Side-Chain Changes in a Nanobody Against a DUF7683 Domain-Containing Protein

The target is a DUF7683 domain-containing protein from Mycobacteriaceae: MWQLEGYNAKTEDLECEIPLPQLDSSGVRQILHIDDDQPIEPFLFEANDPATLNQLLSFSDESINVEPSLTYFLAFSSD

The starting nanobody, numbered sequentially rather than by an antibody scheme, is: EVQLVESGGGVVQPGGSLRLSCVASRITKSAPYMAWYRQTPGNQRDWLATITYRGGKYYADSVKGRFTVSRDNAKNTVYLQMNSLRPEDTALYYCRDLRFGYWGQGTLVTVSS

In silico complex, binder last:
């Protein structure tokens, strides 16, 4: 499952996780403009552009307020 | 800022094994997303393996089944176990923090008879 991860910019500690249960890997490739032949699940993608971040948040089940002090990454959680 | 130091490289015969280590200078509250890369002269660094903060493991096709990535969070260390080594595995091996892009200095692996 894909999720957004918010990190403290000073300490680099993980401070929040936002599950994106409605987002699949095809959607990630479309939003981030990633070709089909590149693996995406092993990597993290910066998601700090406000338009990109708002688009990703539309795949959350909950209404989430973005914390502007955090650095956000899109990551695949493989529980 | 995190400083990464790789070790464990050396000379080994084909079919042999080596275990690489990558030590991070700072413990975070979450395990980092760590990856191993390798580089031969004149080429870009090639991705080999990733271990995610929740322990997911991913491998490039060229090393799948021969290499195993693992982590000891108490030691701030990520490992790459390399088995069934071939001359084509000769390279500089790097670890990388995928969140913030830190690289180590590299450790040399030479597979040769």

All structures here are computed models, and every effect on binding is a prediction, not a measurement.

1. We begin with serine in place of Lys29 and tyrosine in place of Pro32, in the nanobody's CDR1. The pair is predicted to be beneficial and replaces the starting design as our reference. Pro32 has no steady contact, whereas the new ring rests against the target's Tyr7 and Leu14. That added packing plausibly outweighs the lost backbone hydrogen bond from position 29 to target Asp13, along with contacts lost by the binder's Arg26, Ser30 and Tyr53.

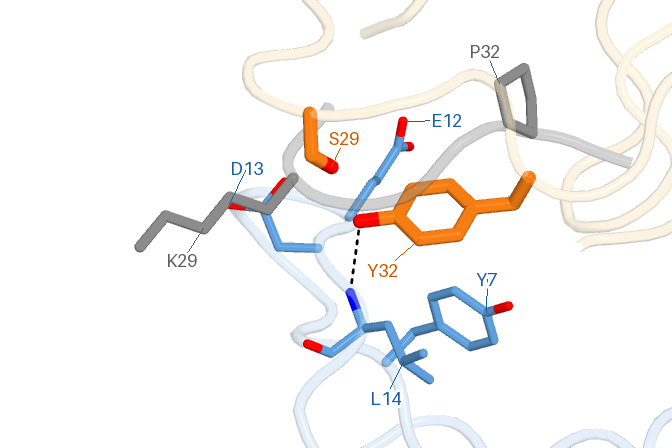
Positions 29 (serine) and 32 (tyrosine) near target Tyr7, Glu12, Asp13 and Leu14, with old side chains gray, new ones orange and target residues blue. Each close-up shows one of several predicted models, with close polar atoms joined by dashes; only those that persist from model to model count as bonds in the text.

2. Staying in CDR1, we have serine in place of Thr28 and alanine in place of Tyr33. Predicted affinity decreases, so the reference stands. Serine preserves the hydrogen bond to target Asp13. Alanine still touches target Leu44 but cannot hydrogen-bond to Glu5 or reach Ala75 as tyrosine does, making it the likelier cause.

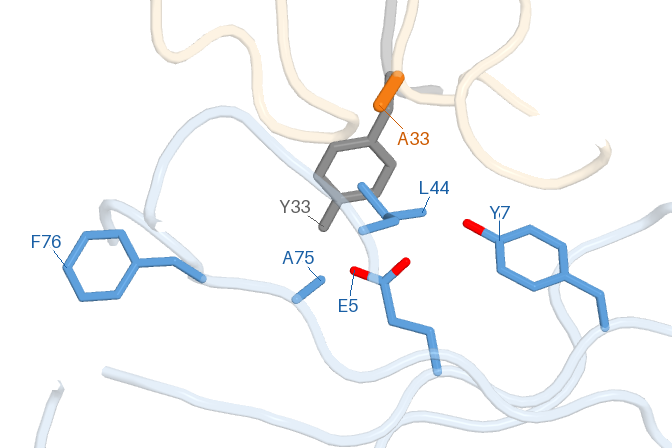
Alanine in place of Tyr33, with target Glu5, Leu44 and Ala75.

3. Now take asparagine in place of Tyr58 in CDR2, with phenylalanine in place of both Leu98 and Tyr102 in CDR3. This variant is predicted to be strongly deleterious, and no reliable binding pose emerges. In the reference, Tyr58 covers target Glu41 and Pro42, Leu98 meets Phe43, and Tyr102 hydrogen-bonds to Glu12. Phenylalanine lacks the hydroxyl for that bond, but we cannot single out one mutation.

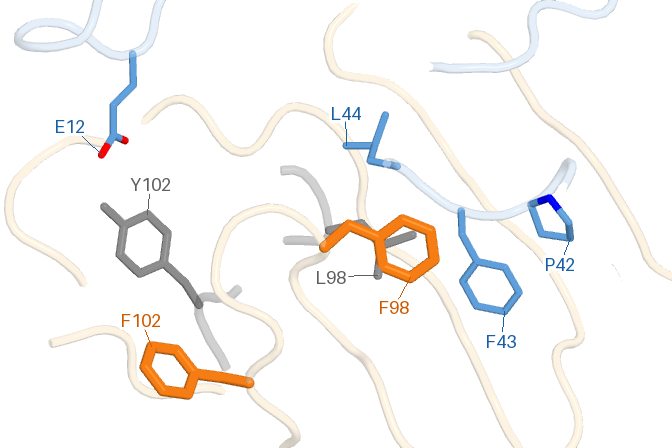
Phenylalanine in place of Leu98 and Tyr102, with target Glu12 and Phe43.

4. The next variant has methionine in place of Tyr53 and tryptophan in place of Tyr58 in CDR2, plus lysine in place of Phe100 in CDR3. It is predicted to be neutral and is not carried forward. Methionine keeps the contact with target Leu14, and the larger tryptophan extends to Phe76. Lysine trades packing on target Tyr7 and Phe73 for a salt bridge to Glu12, which the binder's Tyr102 releases. Gains and losses may simply cancel.

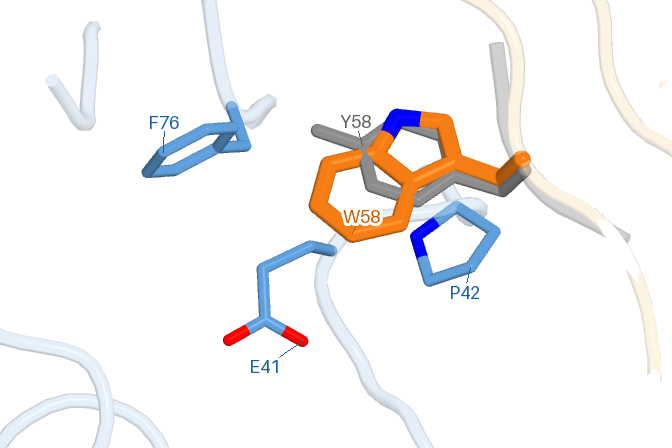
Tryptophan in place of Tyr58, with target Glu41, Pro42 and Phe76.

5. Consider phenylalanine in place of both Tyr32 and Tyr33, with lysine in place of Arg54 in CDR2. Together they are predicted to weaken binding greatly. Phe32 loses its hold on target Tyr7 and Leu14, while Phe33 finds hydrophobic partners but has no hydroxyl for Glu5. Lys54 keeps the salt bridge to target Glu17 and drops the hydrogen bond to Ser77. New hydrogen bonds from the binder's Tyr53 apparently do not compensate.

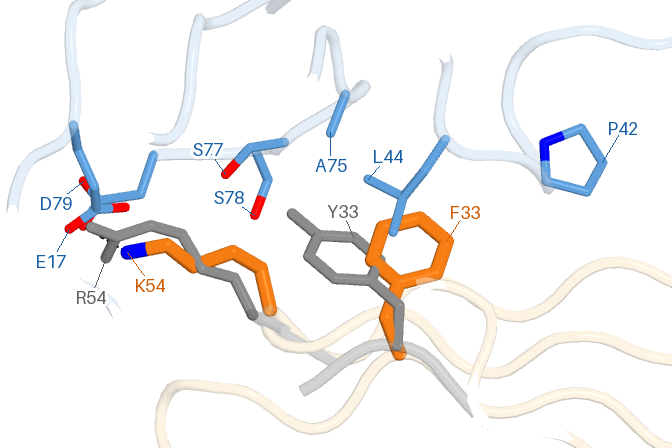
Phenylalanine in place of Tyr33 and lysine in place of Arg54, with target Glu17, Leu44, Ala75 and Ser77.

6. Here is a single CDR1 mutation, leucine in place of Ala31. It comes out ahead in the prediction and becomes the reference. Neither side chain touches the target consistently, so the contacts do not explain the gain. An effect on the loop's shape is possible, but that is conjecture.

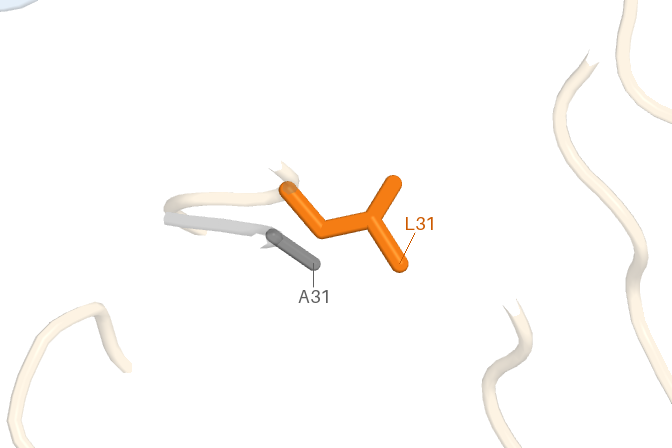
Leucine in place of Ala31, with no target residue near enough to draw.

7. What about asparagine in place of Tyr32, with serine in place of Arg99 in CDR3? Predicted affinity decreases sharply. Tyr32 by now lies against target Tyr7, Asp13 and Leu14 and hydrogen-bonds to the Leu14 backbone; asparagine offers only a hydrogen bond to Tyr7. Arg99 stretches across target Tyr7, Leu44 and Phe73 and bonds to the Glu12 backbone, while serine hardly reaches that surface. Both replacements seem too short.

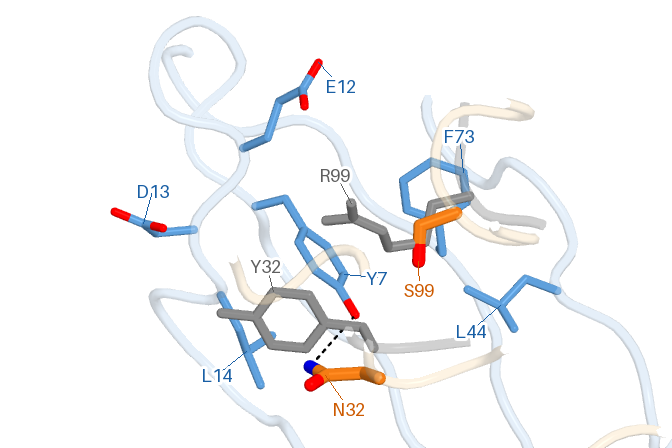
Asparagine in place of Tyr32 and serine in place of Arg99, with target Tyr7, Glu12, Leu14, Leu44 and Phe73.

8. We turn to arginine in place of Ser29, tryptophan in place of Arg99 and tyrosine in place of Phe100. The combination is predicted to diminish binding. Target Glu12 gains a salt bridge from Arg29 and a hydrogen bond from Tyr100, but loses the binder's Tyr102 and its backbone bond from position 99. Tryptophan retains arginine's packing, while position 100 leaves target Phe73. The new partners for Glu12 may merely displace better ones.

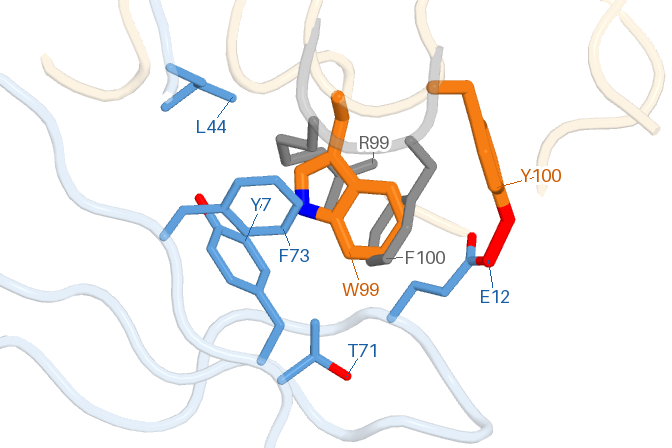
Tryptophan in place of Arg99 and tyrosine in place of Phe100, with target Tyr7, Glu12, Leu44 and Phe73.

9. With phenylalanine in place of Tyr32 and histidine in place of Tyr58, the variant comes out behind in the prediction. His58 still sits on target Glu41 and Pro42. Phe32 keeps Tyr7 and Leu14 as partners but loses the Asp13 contact and the hydrogen bond to the Leu14 backbone. This suggests that the tyrosine hydroxyl matters, though histidine may share the cost.

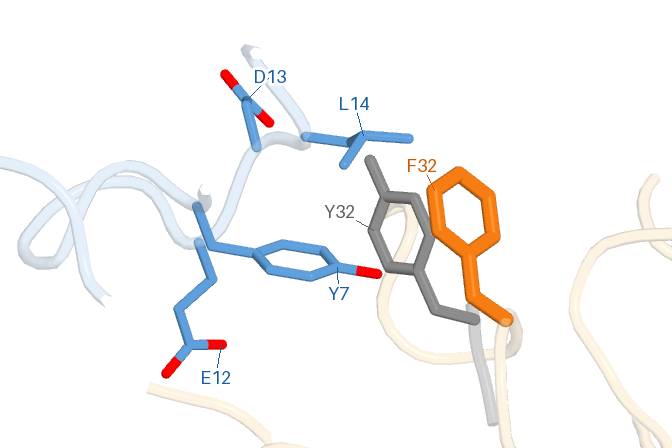
Phenylalanine in place of Tyr32, with target Tyr7, Asp13 and Leu14.

10. Next come arginine in place of Tyr58, serine in place of Arg99 and phenylalanine in place of Tyr102. Predicted affinity falls steeply, and the complex cannot be modeled with confidence. The mutations remove the ring over target Pro42, the long side chain across Tyr7, Leu44 and Phe73, and the hydroxyl that bonds to Glu12. Any of these could contribute.

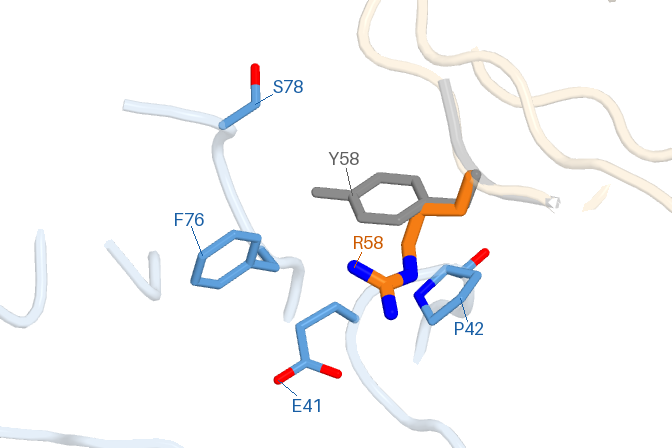
Arginine in place of Tyr58, laid onto the reference pose, with target Glu41, Pro42 and Phe76.

11. This variant carries glycine in place of Ser29, isoleucine in place of Leu98 and tyrosine in place of Arg99. It is predicted to be highly deleterious, with its placement on the target left uncertain. Ser29 only grazes the target, whereas Leu98 meets target Phe43 and Arg99 spans Tyr7, Leu44 and Phe73. The CDR3 mutations are thus the natural suspects, although glycine could also loosen CDR1.

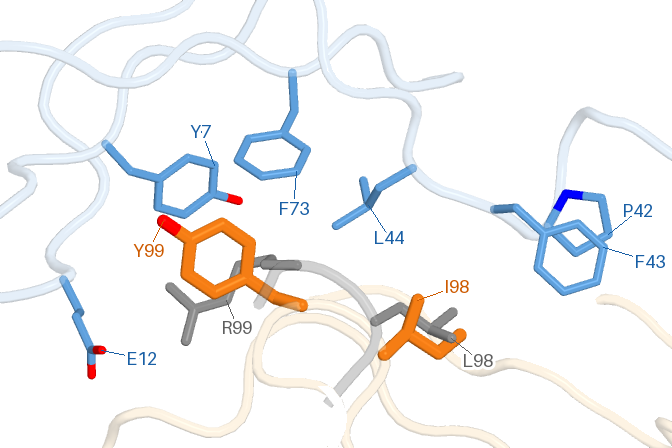
Isoleucine in place of Leu98 and tyrosine in place of Arg99, with target Tyr7, Phe43, Leu44 and Phe73.

12. Now we have leucine in place of Arg54, asparagine in place of Leu98 and valine in place of Phe100. The variant comes out far behind in the prediction and yields no trustworthy pose. Leucine cannot form arginine's salt bridge to target Glu17, asparagine is a polar substitute beside Phe43, and valine offers less surface to Glu12 and Phe73. Their separate effects remain unresolved.

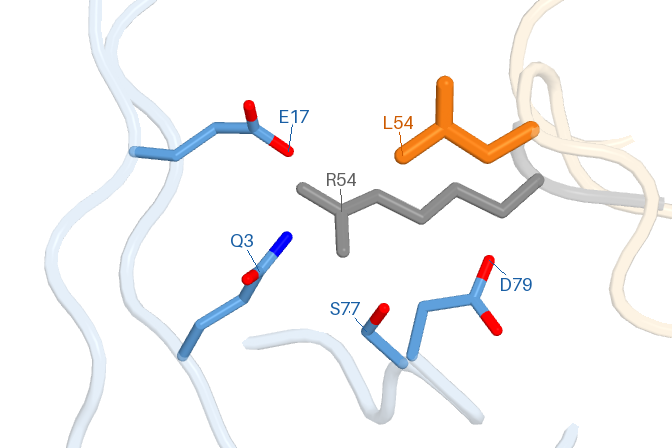
Leucine in place of Arg54, with target Gln3, Glu17, Ser77 and Asp79.

13. Take histidine in place of Tyr33, with leucine in place of Gly56 and phenylalanine in place of Tyr58 in CDR2. These are predicted to strengthen binding, and all three enter the reference. Histidine gives up target Ala75 but preserves the hydrogen bond to Glu5. Leucine supplies a side chain where glycine has none, contacting target Phe76, Ser77 and Ser78, and Phe58 adds Phe76 to its contacts with Glu41 and Pro42. Covering Phe76 is a plausible source of the gain, even as the binder's Leu98 slips off target Phe43.

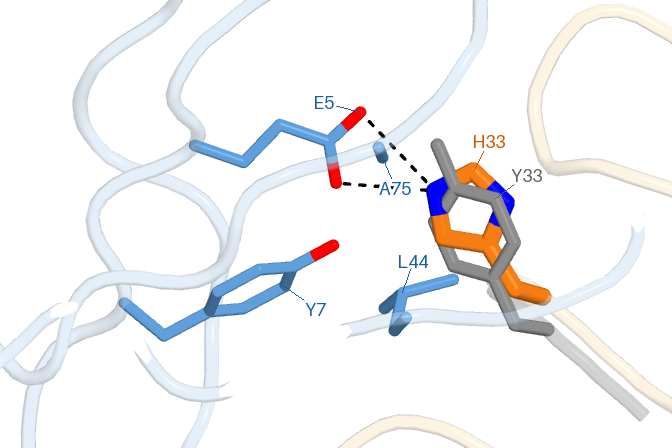
Histidine in place of Tyr33, with target Glu5, Leu44 and Ala75.

14. The next mutations are tyrosine in place of Thr50 in CDR2, leucine in place of Arg99 and arginine in place of Tyr102. They are predicted to diminish binding severely. Tyr50 and Leu99 keep their packing but lose hydrogen bonds to the target backbone, at Pro42 and Glu12 respectively. The binder's framework Trp47 also leaves target Phe43, and its Phe100 leaves Thr71 and Phe73. A salt bridge from Arg102 to Glu12 appears to be poor compensation.

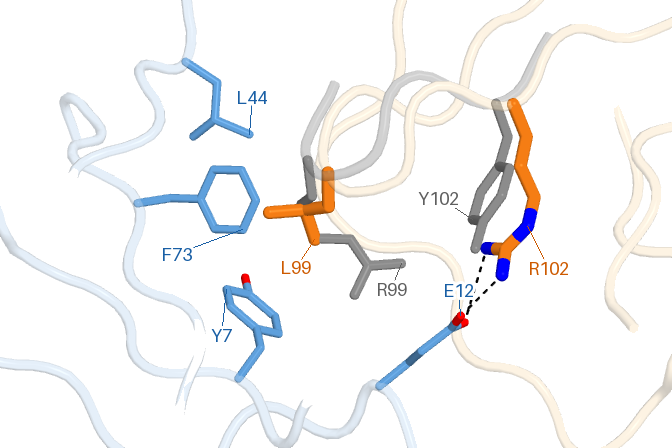
Leucine in place of Arg99 and arginine in place of Tyr102, with target Tyr7, Glu12, Leu44 and Phe73.

15. Here lysine in place of Arg54 is the only mutation. Predicted affinity is essentially unchanged, and the reference keeps arginine. Either positive side chain pairs with target Glu17, although the binder's Leu56 loses its contact with target Ser78. In hindsight, the loss in variant 5 more likely comes from the CDR1 phenylalanines.

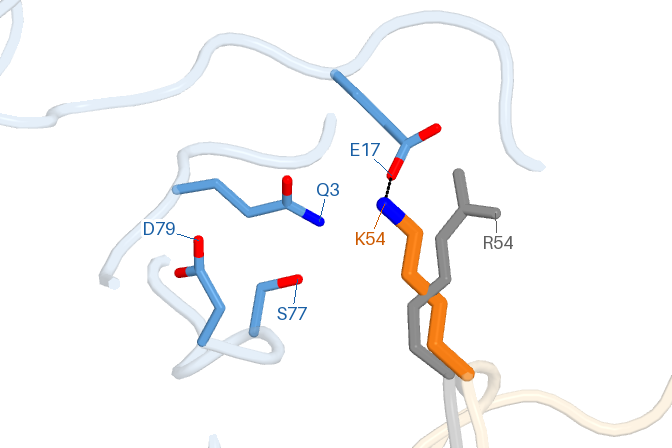
Lysine in place of Arg54, with target Gln3, Glu17, Ser77 and Asp79.

16. We move to serine in place of Thr28 and, in CDR2, aspartate in place of Thr52. This pair is predicted to boost binding and gives us a new reference. Ser28 just brushes target Thr11 and Asp13, and Asp52 is as marginal against Phe76 as threonine is. The visible gain is next door, where the binder's Tyr53 now hydrogen-bonds to target Gln3 and Glu5 and packs against Glu5. The benefit may therefore be indirect, and neither mutation can claim it alone.

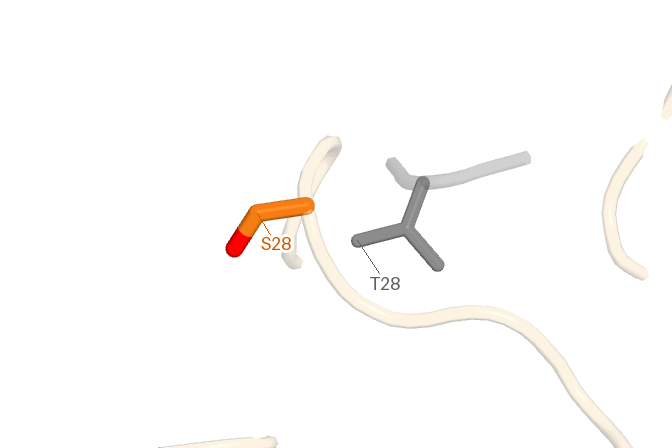
Serine in place of Thr28, with the old binder laid onto the new pose and no target residue near enough to draw.

17. Suppose we put tyrosine in place of both His33 and Phe58, restoring the starting residues. Predicted affinity decreases substantially. Tyr33 bonds to target Glu5 and regains Ala75, but Tyr58 loses Phe76. The binder's Tyr53 also lets go of target Gln3 and Glu5, while its Arg54 forms a salt bridge to Glu5. Perhaps the smaller histidine leaves room for Tyr53, though the two reversions are not separated.

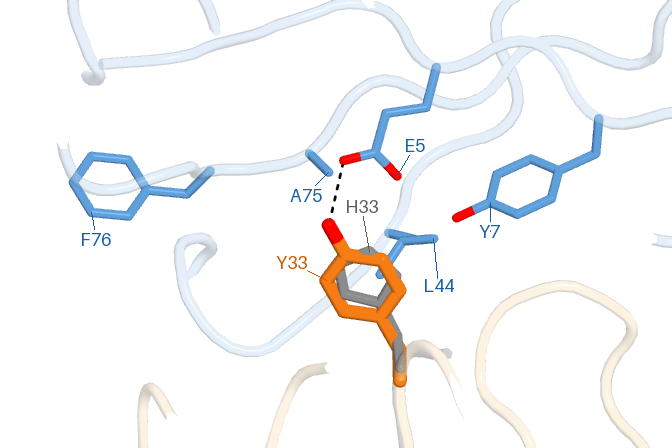
Tyrosine in place of His33, with target Glu5, Leu44, Ala75 and Phe76.

18. We revisit lysine in place of Arg54, now on the updated reference. The mutation is predicted to be neutral, so arginine stays. Here arginine hydrogen-bonds to target Ser77; lysine does the same and adds a salt bridge to Glu17, while the binder's Leu56 gains contact with Ser77. These extra contacts bring no clear predicted advantage.

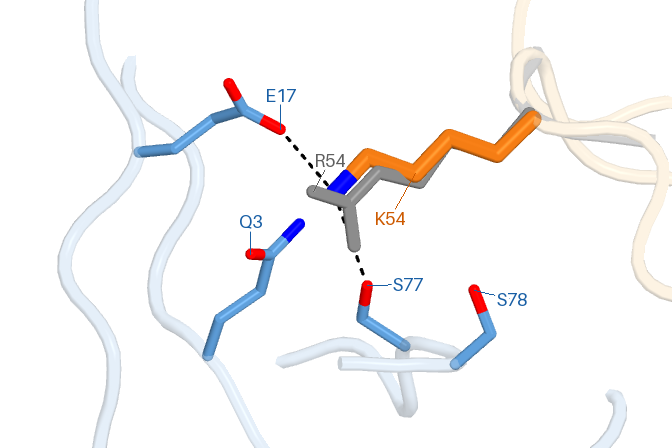
Lysine in place of Arg54, with target Gln3, Glu17, Ser77 and Ser78.

19. Consider histidine in place of Tyr32, with lysine in place of Arg99. The variant is predicted to weaken binding and is set aside. Lysine reproduces arginine's contacts, but histidine retains only target Tyr7, losing Asp13 and Leu14. The binder's His33, Phe100 and Tyr102 also lose some packing. Position 32 is the likelier cause, although this does not establish that lysine is harmless.

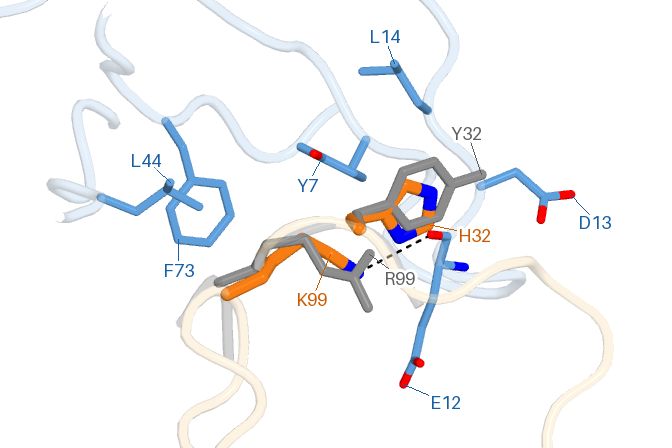
Histidine in place of Tyr32 and lysine in place of Arg99, with target Tyr7, Glu12, Leu14, Leu44 and Phe73.

The best design overall is variant 16, which accumulates the mutations of variants 1, 6, 13 and 16. It has a confidently modeled interface and comes out far ahead of the starting nanobody in the prediction.

Its sequence is: EVQLVESGGGVVQPGGSLRLSCVASRISSSLYHMAWYRQTPGNQRDWLATIDYRGLKFYADSVKGRFTVSRDNAKNTVYLQMNSLRPEDTALYYCRDLRFGYWGQGTLVTVSS

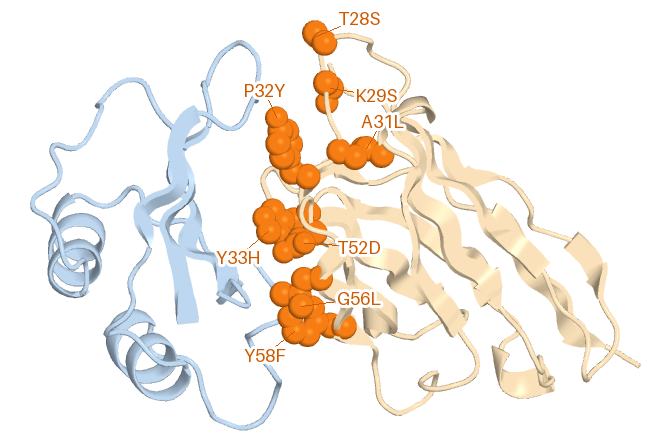
The final complex, with the target pale blue, the binder pale orange and side chains that differ from the start as orange spheres.

So what does this target want from a binder? The predictions favor side chains that cover its exposed hydrophobic residues while hydrogen-bonding to nearby acids or backbone. In CDR1, that means tyrosine at 32 against target Tyr7 and Leu14, and histidine at 33 bonding to Glu5. In CDR3, they favor the long Arg99 across target Tyr7, Leu44 and Phe73, with Phe100 against Phe73 and the Tyr102 hydroxyl on Glu12.

In CDR2, the favored arrangement has Thr50 bonding to the target's Pro42 backbone, Tyr53 engaging Gln3, Glu5 and Glu17, and hydrophobic Leu56 and Phe58 around Phe76. Position 54 accepts arginine or lysine near target Glu17 and Ser77, and framework Trp47 covers target Pro42 and Phe43. The binder's Leu31 and the Ser28 and Asp52 pair are also favored, despite little or no direct contact.

The predictions argue against shortening binder positions 32 or 99, removing the hydrogen-bonding groups at 32, 33, 50 or 102, and restoring tyrosine at both 33 and 58. Replacing Leu98 also calls for caution. Most of this evidence comes from combined mutations, so individual assignments remain inferences. Finally, although the target surface is acidic, no variant that introduces a positive charge comes out ahead: the models favor close packing and well-placed hydrogen bonds over additional salt bridges.